The target was a phosphohydrolase from Microbacterium, or possibly one domain of it. Its binding site was a largely helical surface with the loops beside it, taking in I18 to P21, N29 to V45 and T49 to V65.

Target sequence: MAVMAHRSQTDKSGVAYITHPARVAARFNPATKPLEHCAAWLHDVVEHTDLTLDDLWTAGIHPKVLALVALLTPRAELSTEEYYARIAADPRALAVKVADIDDNTNPARLQKLHLNVRERMKSKYARARQALGLTETEGAH

Starting design, a 91-residue helical minibinder: MSDEEKKEIIQLIILLLDSAAQAISEVIKKGNKNEEFLLAISVPLTTAELIFKKFKKKKKENGDDDDIEEILEGIKAEIDFLKEKFEELKK

Predicted complex (target, then binder):
């Protein structure tokens, strides 16, 4: 359905129109960055549904998209450092992960969290950015 | 499944279908049919269908009978419609 026209008039409930994976995918133009766009949609599917990477493979999801989703999916056999190092080594996976972190640390969304939860999220994602080798916003000077 | 979990799954399916529909519109508008560009249609559409099928199977196994059957019929019709449109685009 065409819902874009209503968005500008009801932006108080913008969270109600877009879930996290949809917002991350919207950061990648599907005409120029189709692999990133698709991986952004799927990056949390394995964590938040009962779909597996094998289900996606069997259904015919393109191997290049699945490779990105696999990199973005946390695995118990990998340390947190190894997880981020593998992402940082793939330019497309890195771009999706940065967009994921940016959505999770959006100030408007963080303000809705209880203070203790907000501070834990900020700390978690500050460490994630460091592990990815990213410069924080203060580095301009 | 709780009522909130059902609503979240349905919302995800609808958003994936909306993404596929928007991508179909862009392909028609621009005429670009290369394989990687068409992924913006096929990936969310296939994913929505997989989630939908697993959701229906789990609902049936649990014996859930609730007031969402009309919504599920609508989702099925939308999936079938978008699959047909996508196949037409690939010709």
């Amino acid at each position: 359905m065409a819902v874009m026209a209503h968005r500008s008039q009801t932006d108080k409930s913008g969270v109600a129109y877009i879930t996290h994976p949809a917002r991350v995918a919207a950061r990648f133009n599907p005409a120029t960055k189709p692999l990133e766009h698709c991986a952004a949609w799927l990056h949390d599917v394995v964590e938040h549904t009962d779909l597996t990477l094998d289900d996606l493979w069997t259904a015919g999801i393109h191997p290049k998209v699945l490779a990105l989703v696999a990199l973005l999916t946390p695995r118990a056999e990998l340390s947190t450092e190894e997880y981020y190092a593998r992402i940082a080594a793939d330019p497309r996976a890195l771009a999706v992960k940065v967009a994921d972190i940016d959505d999770n640390t959006n100030p408007a969304r963080l303000q809705k969290l209880h203070l203790n939860v907000r501070e834990r999220m900020k700390s978690k994602y500050a460490r994630a950015r460091q592990a990815l080798g990213l410069t924080e916003t203060e580095g301009a000077h | 499944m709780s009522d909130e979990e059902k609503k979240e799954i349905i919302q995800l399916i609808i958003l994936l279908l909306d993404s596929a529909a928007q991508a179909i519109s862009e392909v028609i508008k621009k005429g670009n049919k290369n394989e990687e560009f068409l992924l913006a249609i096929s990936v969310p559409l296939t994913t929505a269908e997989l989630i939908f099928k697993k959701f229906k199977k789990k609902k049936k196994e649990n014996g859930d009978d609730d007031d969402i059957e009309e919504i599920l019929e609508g989702i099925k019709a939308e999936i079938d419609f978008l699959k047909e449109k996508f196949e037409e685009l690939k010709k």

The binder's first helix lay against target T19 and W41. Its second ran across target C38, L42, L51, L56, A59 and I61, with salt bridges to target K64 and D55 at either end. All structures and changes in binding described here came from computation, and none from measurement. Each candidate was built on and compared with the reference, the best design up to that point.

The first candidate changed L to K at position 12 and L to R at position 15. In the binder's first helix, L12 had grazed target W41 and T49, while L15 rested on target T19 and W41. The pair was predicted to impair binding severely. No reliable bound arrangement emerged. Charged side chains probably made poor substitutes for leucine around the tryptophan ring, though neither mutation was tried alone.

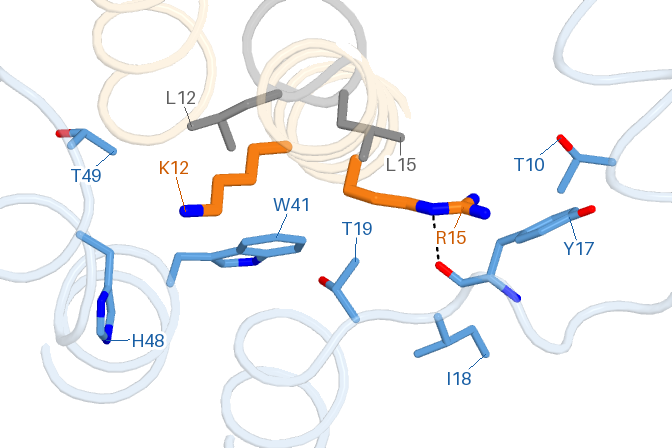
L to K at position 12 and L to R at position 15 near target T19, W41 and T49, with old side chains in gray, new ones in orange and target residues in blue. In every panel, a dashed line is a polar contact in that particular model; a bond that most other predictions lack is treated as absent in the text.

The second candidate combined Q to Y at position 22, K to E at position 30 and L to I at position 39. Binder Q22 had no lasting partner, K30 brushed target A31, and L39 leaned on target H62. This set was computed to be unfavorable. Y22 reached target R7 and P30, E30 lost touch with the target, I39 added target L35 to H62, and binder A40 settled on target P30. These mostly added contacts did not explain the decline.

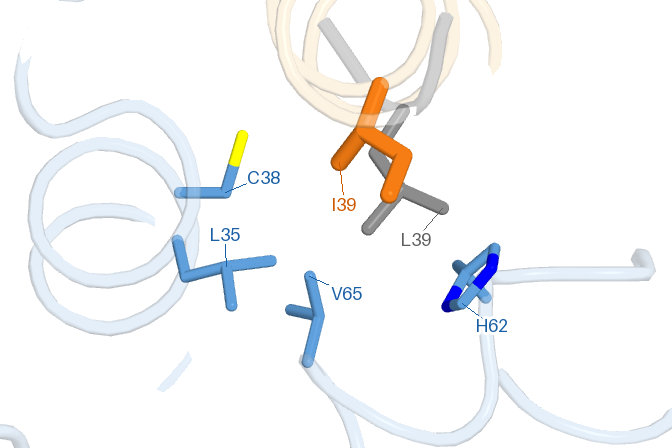
L to I at position 39, with target L35, C38, H62 and V65.

Next came E to P at position 36 and K to R at position 54, at opposite ends of the second helix. Binder E36 had paired with target K64, and K54 had lain on target L51 while pairing with D55. Together the mutations were predicted to impair binding. P36 traded the salt bridge for contact with target A31 and P34. R54 kept the lysine's partners and added a salt bridge and a backbone hydrogen bond to target D50. Proline may have disturbed the helix, but the effects could not be separated.

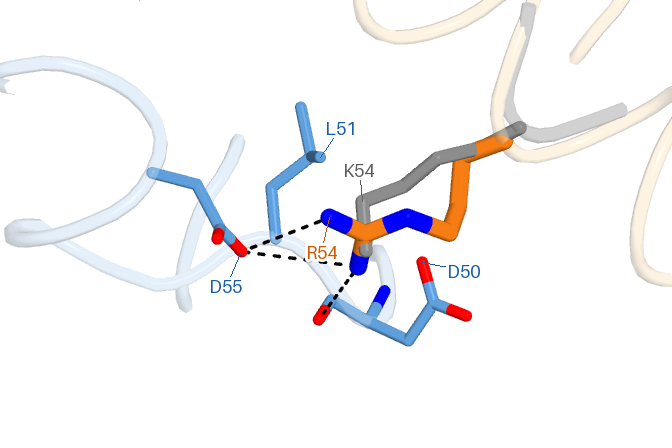
K to R at position 54, with target D50, L51 and D55.

The fourth candidate carried Q to K at position 11, L to A at position 16 and S to T at position 19. Binder Q11 had skimmed target T19, while L16 and S19 both lay against target W41, the serine also hydrogen bonding to it. The result was computed to be strongly unfavorable. The complex could not be modelled with confidence. Alanine's loss of reach toward the tryptophan was one plausible cause among the three.

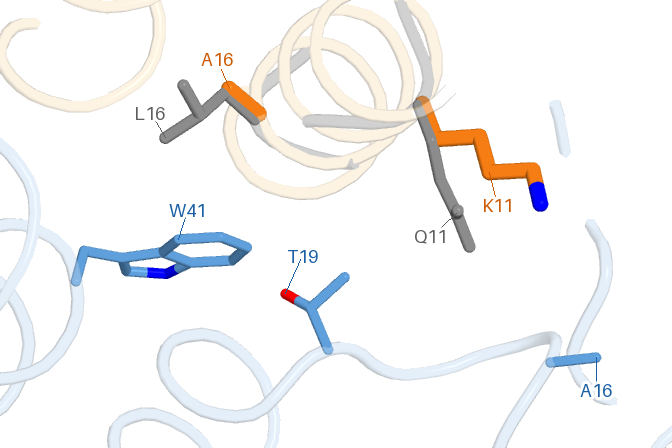
Q to K at position 11 and L to A at position 16, laid onto the earlier design's pose beside target A16, T19 and W41.

Another candidate changed A to M at position 40, L to I at position 45 and A to E at position 77. Only binder A40 had been in touch with the target, lightly, at P30 and C38. These mutations were predicted to impair binding greatly. M40 pressed against target P30, P34 and H37, while I45 and E77 stayed out of the interface. Methionine may have crowded a tight spot, although the other mutations could have affected the binder's fold.

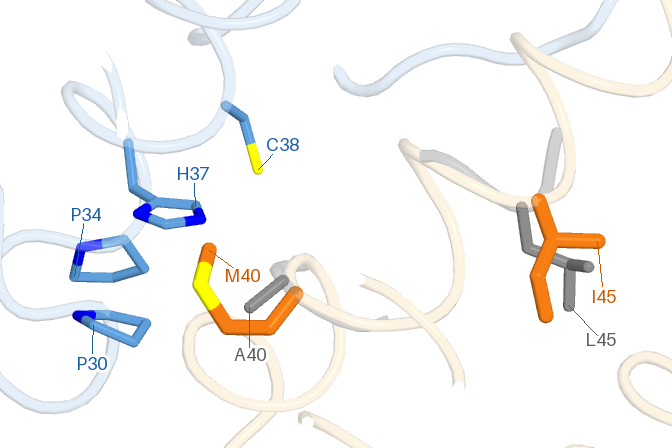
A to M at position 40 and L to I at position 45, with target P30, P34, H37 and C38.

The sixth candidate had only E to D at position 36, shortening the side chain that paired with target K64. Predicted binding was essentially unchanged, and the reference stayed. D36 lost the salt bridge and just grazed target P34, suggesting that this peripheral ion pair contributed little.

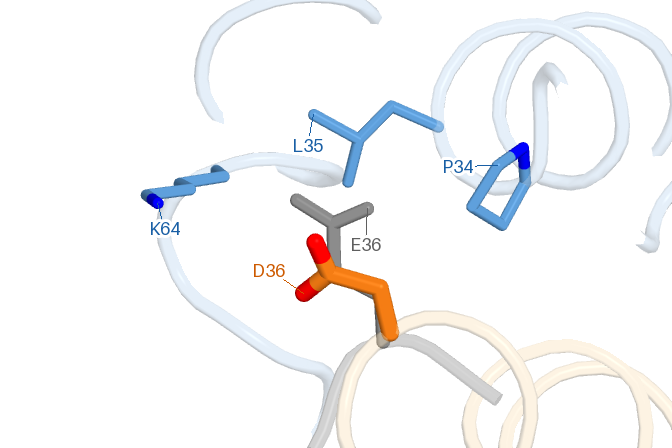
E to D at position 36, with target P34, L35 and K64.

A to Y at position 40 then replaced the methyl group near target P30 and C38 with an aromatic ring. The mutation was computed to be highly unfavorable. No dependable complex was obtained. Taken with the methionine candidate, this suggested that the helix ran too close to the target here to admit a large side chain.

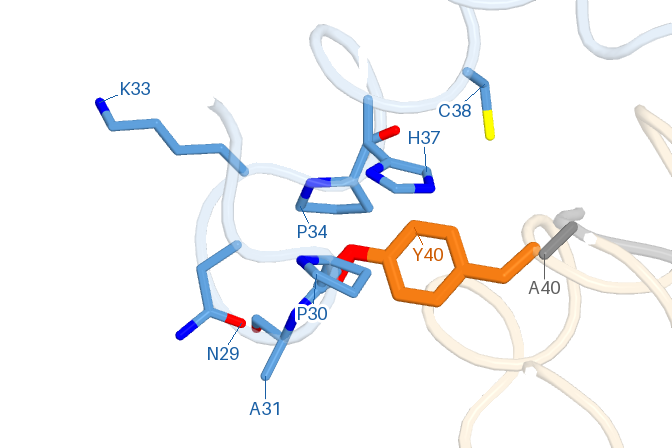
A to Y at position 40, with target P30, P34, H37 and C38.

The eighth candidate paired V to T at position 43 with T to I at position 46. Binder V43 had sat among target C38, L42 and I61, and T46 against target A59 and I61. The pair was computed to be about neutral and was not kept. T43 retained target C38 and L42 but lost I61, I46 kept the threonine's partners, and the salt bridge from binder E36 disappeared. Similar branched shapes may have sufficed, or a loss at one position may have offset a gain at the other.

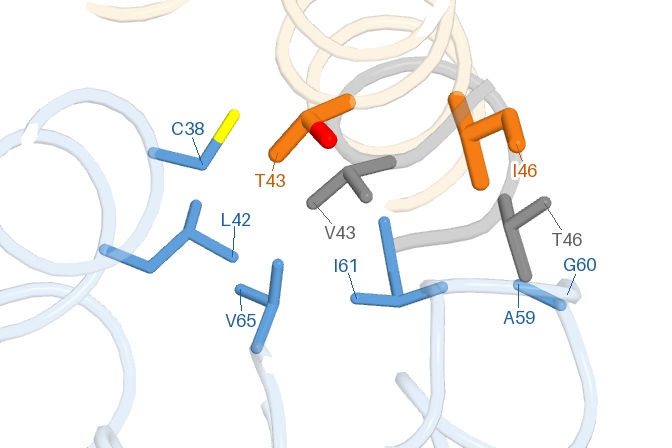
V to T at position 43 and T to I at position 46, with target C38, L42, A59 and I61.

D to N at position 66 removed a charge from a binder loop that had no regular contact with the target. It was predicted to leave binding much as it was, and the reference was retained. N66 also stayed clear of the target, which probably explained the lack of effect.

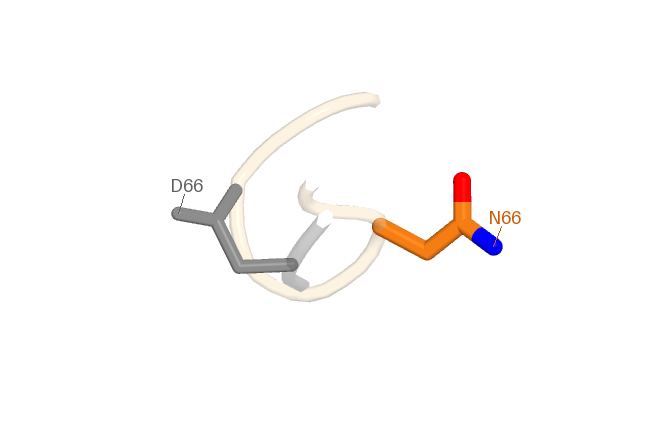
D to N at position 66, with the old binder laid onto the new pose and no target residue near enough to draw.

In the tenth candidate, L to V at position 16 shortened a side chain lying on target W41. This was predicted to impair binding sharply. V16 still touched the tryptophan, and binder L12 and A40 picked up target P21 and P30, respectively, but binder I51 lost target L51. The position seemed to need a longer side chain, as the alanine candidate had hinted. Valine's lower helix propensity may also have counted.

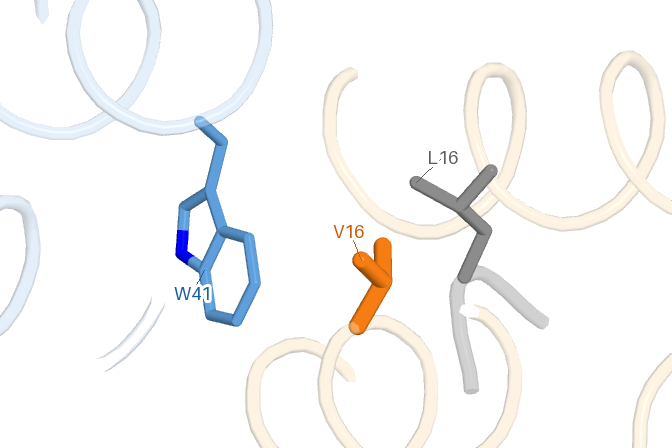
L to V at position 16, with target W41.

I to L at position 51 reshaped a second-helix residue that had rested on the target's own L51. The mutation was computed to be favorable, and this candidate became the reference. The new leucine kept that contact and also reached target T49. Branching farther from the backbone probably fitted this edge of the site better, and leucine generally suits helices.

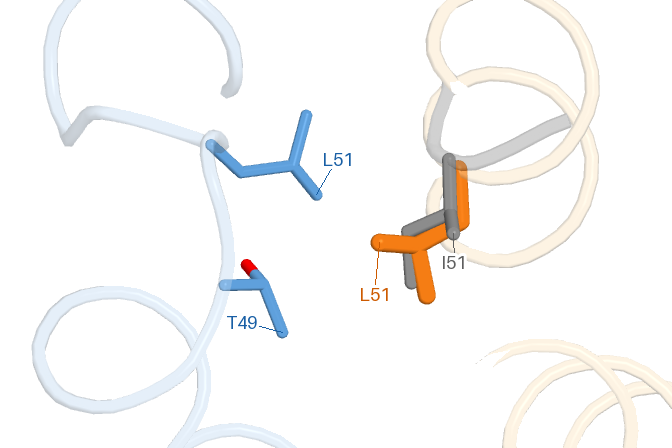
I to L at position 51, with target T49 and L51.

The twelfth candidate brought together A to S at position 23, E to D at position 36 and V to S at position 43. Binder A23 had no consistent partner, E36 met target P34 and K64, and V43 lay among target C38, L42 and I61. The combination was computed to be very unfavorable. S23 brushed target P30, D36 kept the salt bridge, and S43 held only target C38. Elsewhere, binder L12 and T47 gained target V45, while binder F37 lost target P30 and K54 lost target D50. Since D36 had been tolerated alone, the likeliest cause was a small polar serine underfilling the hydrophobic patch at position 43.

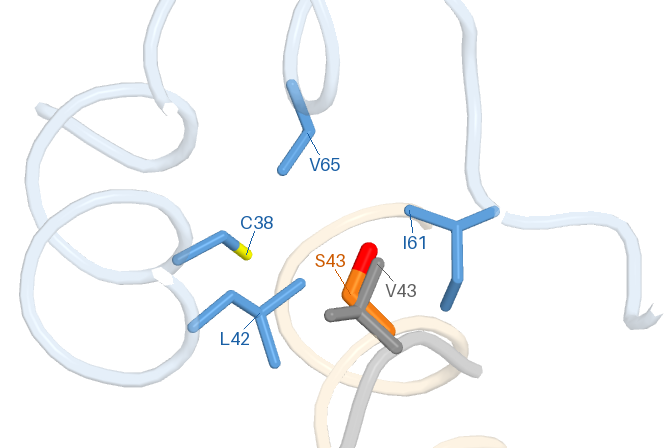
V to S at position 43, with target C38, L42, I61 and V65.

K to M at position 54 neutralized a residue that had lain along target D50 and L51 and paired with D55. It was predicted to impair binding. M54 kept the packing but could not form the salt bridge. New contacts from binder D18 to target R7 and from binder E78 to target V3 apparently did not compensate, so a positive charge seemed useful beside these aspartates.

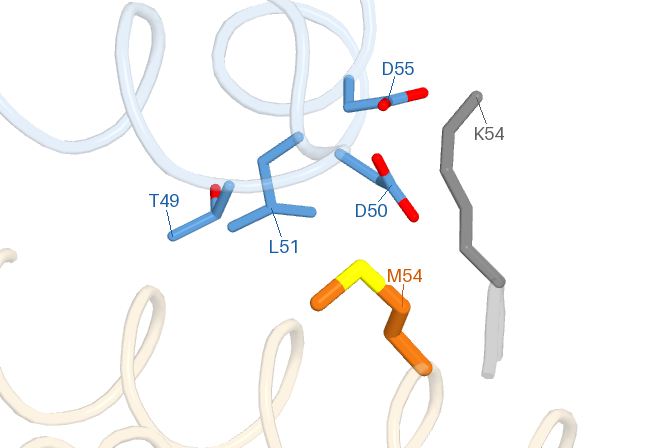
K to M at position 54, with target T49, D50, L51 and D55.

The next candidate changed L to M at position 16, S to D at position 19 and E to I at position 26. Binder L16 and S19 had both touched target W41, the serine with a hydrogen bond, and E26 had no regular partner. The three together were predicted to improve binding and were carried forward. M16 stayed on the tryptophan, D19 lay against it and hydrogen bonded to both target H37 and W41, and I26 skimmed target P30 and A31. Binder E36 and A40 gained target L35 and P30, respectively, while binder L15, F37 and L50 lost target W41, P30 and L56. A carboxylate accepting hydrogen bonds from both rings offered a plausible reason, though no mutation was isolated.

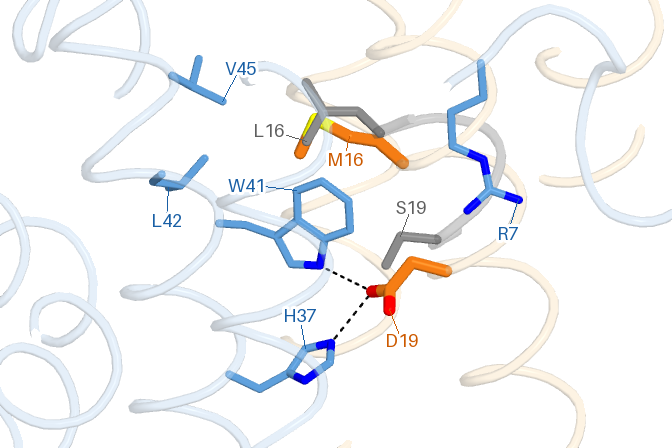
S to D at position 19 and L to M at position 16, with target R7, H37, W41, L42 and V45.

The fifteenth candidate combined E to D at position 8 with I to M at position 26. Both binder residues had made only glancing contact, E8 with target I18 and I26 with target P30 and A31. The pair was computed to be favorable, giving a new reference. D8 settled against target I18, M26 lay on target P30, and binder F37 regained P30. Closer packing at both ends of the first helix may have helped, with each mutation's share unknown.

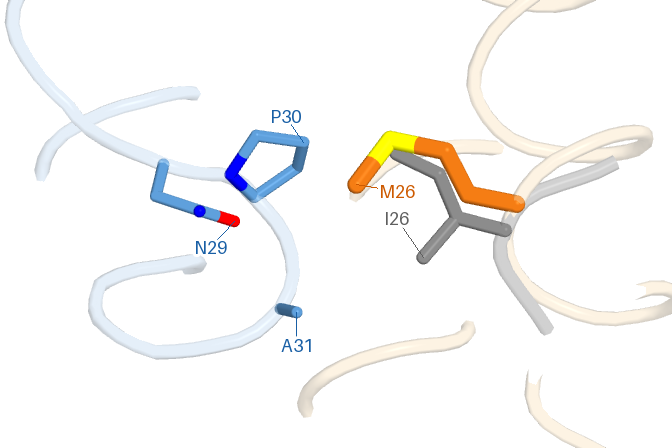
I to M at position 26, with target N29, P30 and A31.

The sixteenth candidate carried E to D at position 36, F to V at position 37 and A to S at position 40. Binder E36 had met target L35 and K64, F37 had covered target P30 and A31, and A40 had touched P30. No appreciable change in binding was predicted, so the reference stood. D36 kept its partners and added target P34, V37 held only target A31, and binder M26 also reached A31. S40 stayed on target P30 and hydrogen bonded to its backbone. Serine was apparently small enough to fit, and its bond may have offset the loss of the phenyl ring.

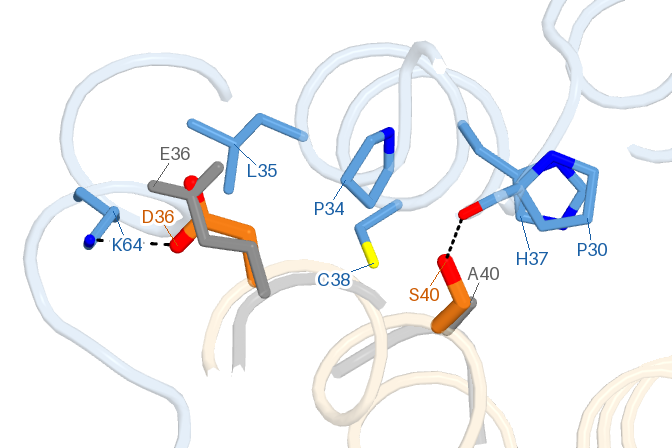
E to D at position 36 and A to S at position 40, with target P30, P34, L35 and K64.

The fifteenth candidate was the best overall, with a confidently modelled interface and much better predicted binding than the start. It differed by E to D at position 8, L to M at 16, S to D at 19, E to M at 26 and I to L at 51.

Final sequence: MSDEEKKDIIQLIILMLDDAAQAISMVIKKGNKNEEFLLAISVPLTTAELLFKKFKKKKKENGDDDDIEEILEGIKAEIDFLKEKFEELKK

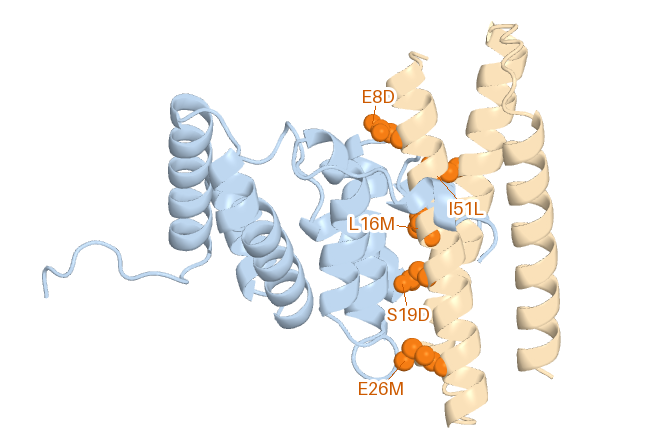
The whole final complex, with the target in pale blue, the binder in pale orange and side chains that differ from the start as orange spheres.

Overall, the predictions favored a binder that surrounded target W41 with long nonpolar side chains: leucine at positions 12 and 15, and leucine or methionine at 16. The best design added aspartate at 19, bonded to target H37 and W41, along with aspartate at 8 against target I18 and methionine at 26 against target P30. On the second helix, the predictions favored a small residue at 40, a valine-sized one at 43 over target C38, L42 and I61, leucine at 51 near target T49 and L51, and lysine at 54 for target D55. The salt bridge from position 36 appeared dispensable.

The clearest things to avoid, each computed to be unfavorable alone, were valine at 16, tyrosine at 40 and loss of the charge at 54. Positive charges at 12 and 15, proline at 36, methionine at 40 and serine at 43 were also suspect, though they were seen only alongside other mutations.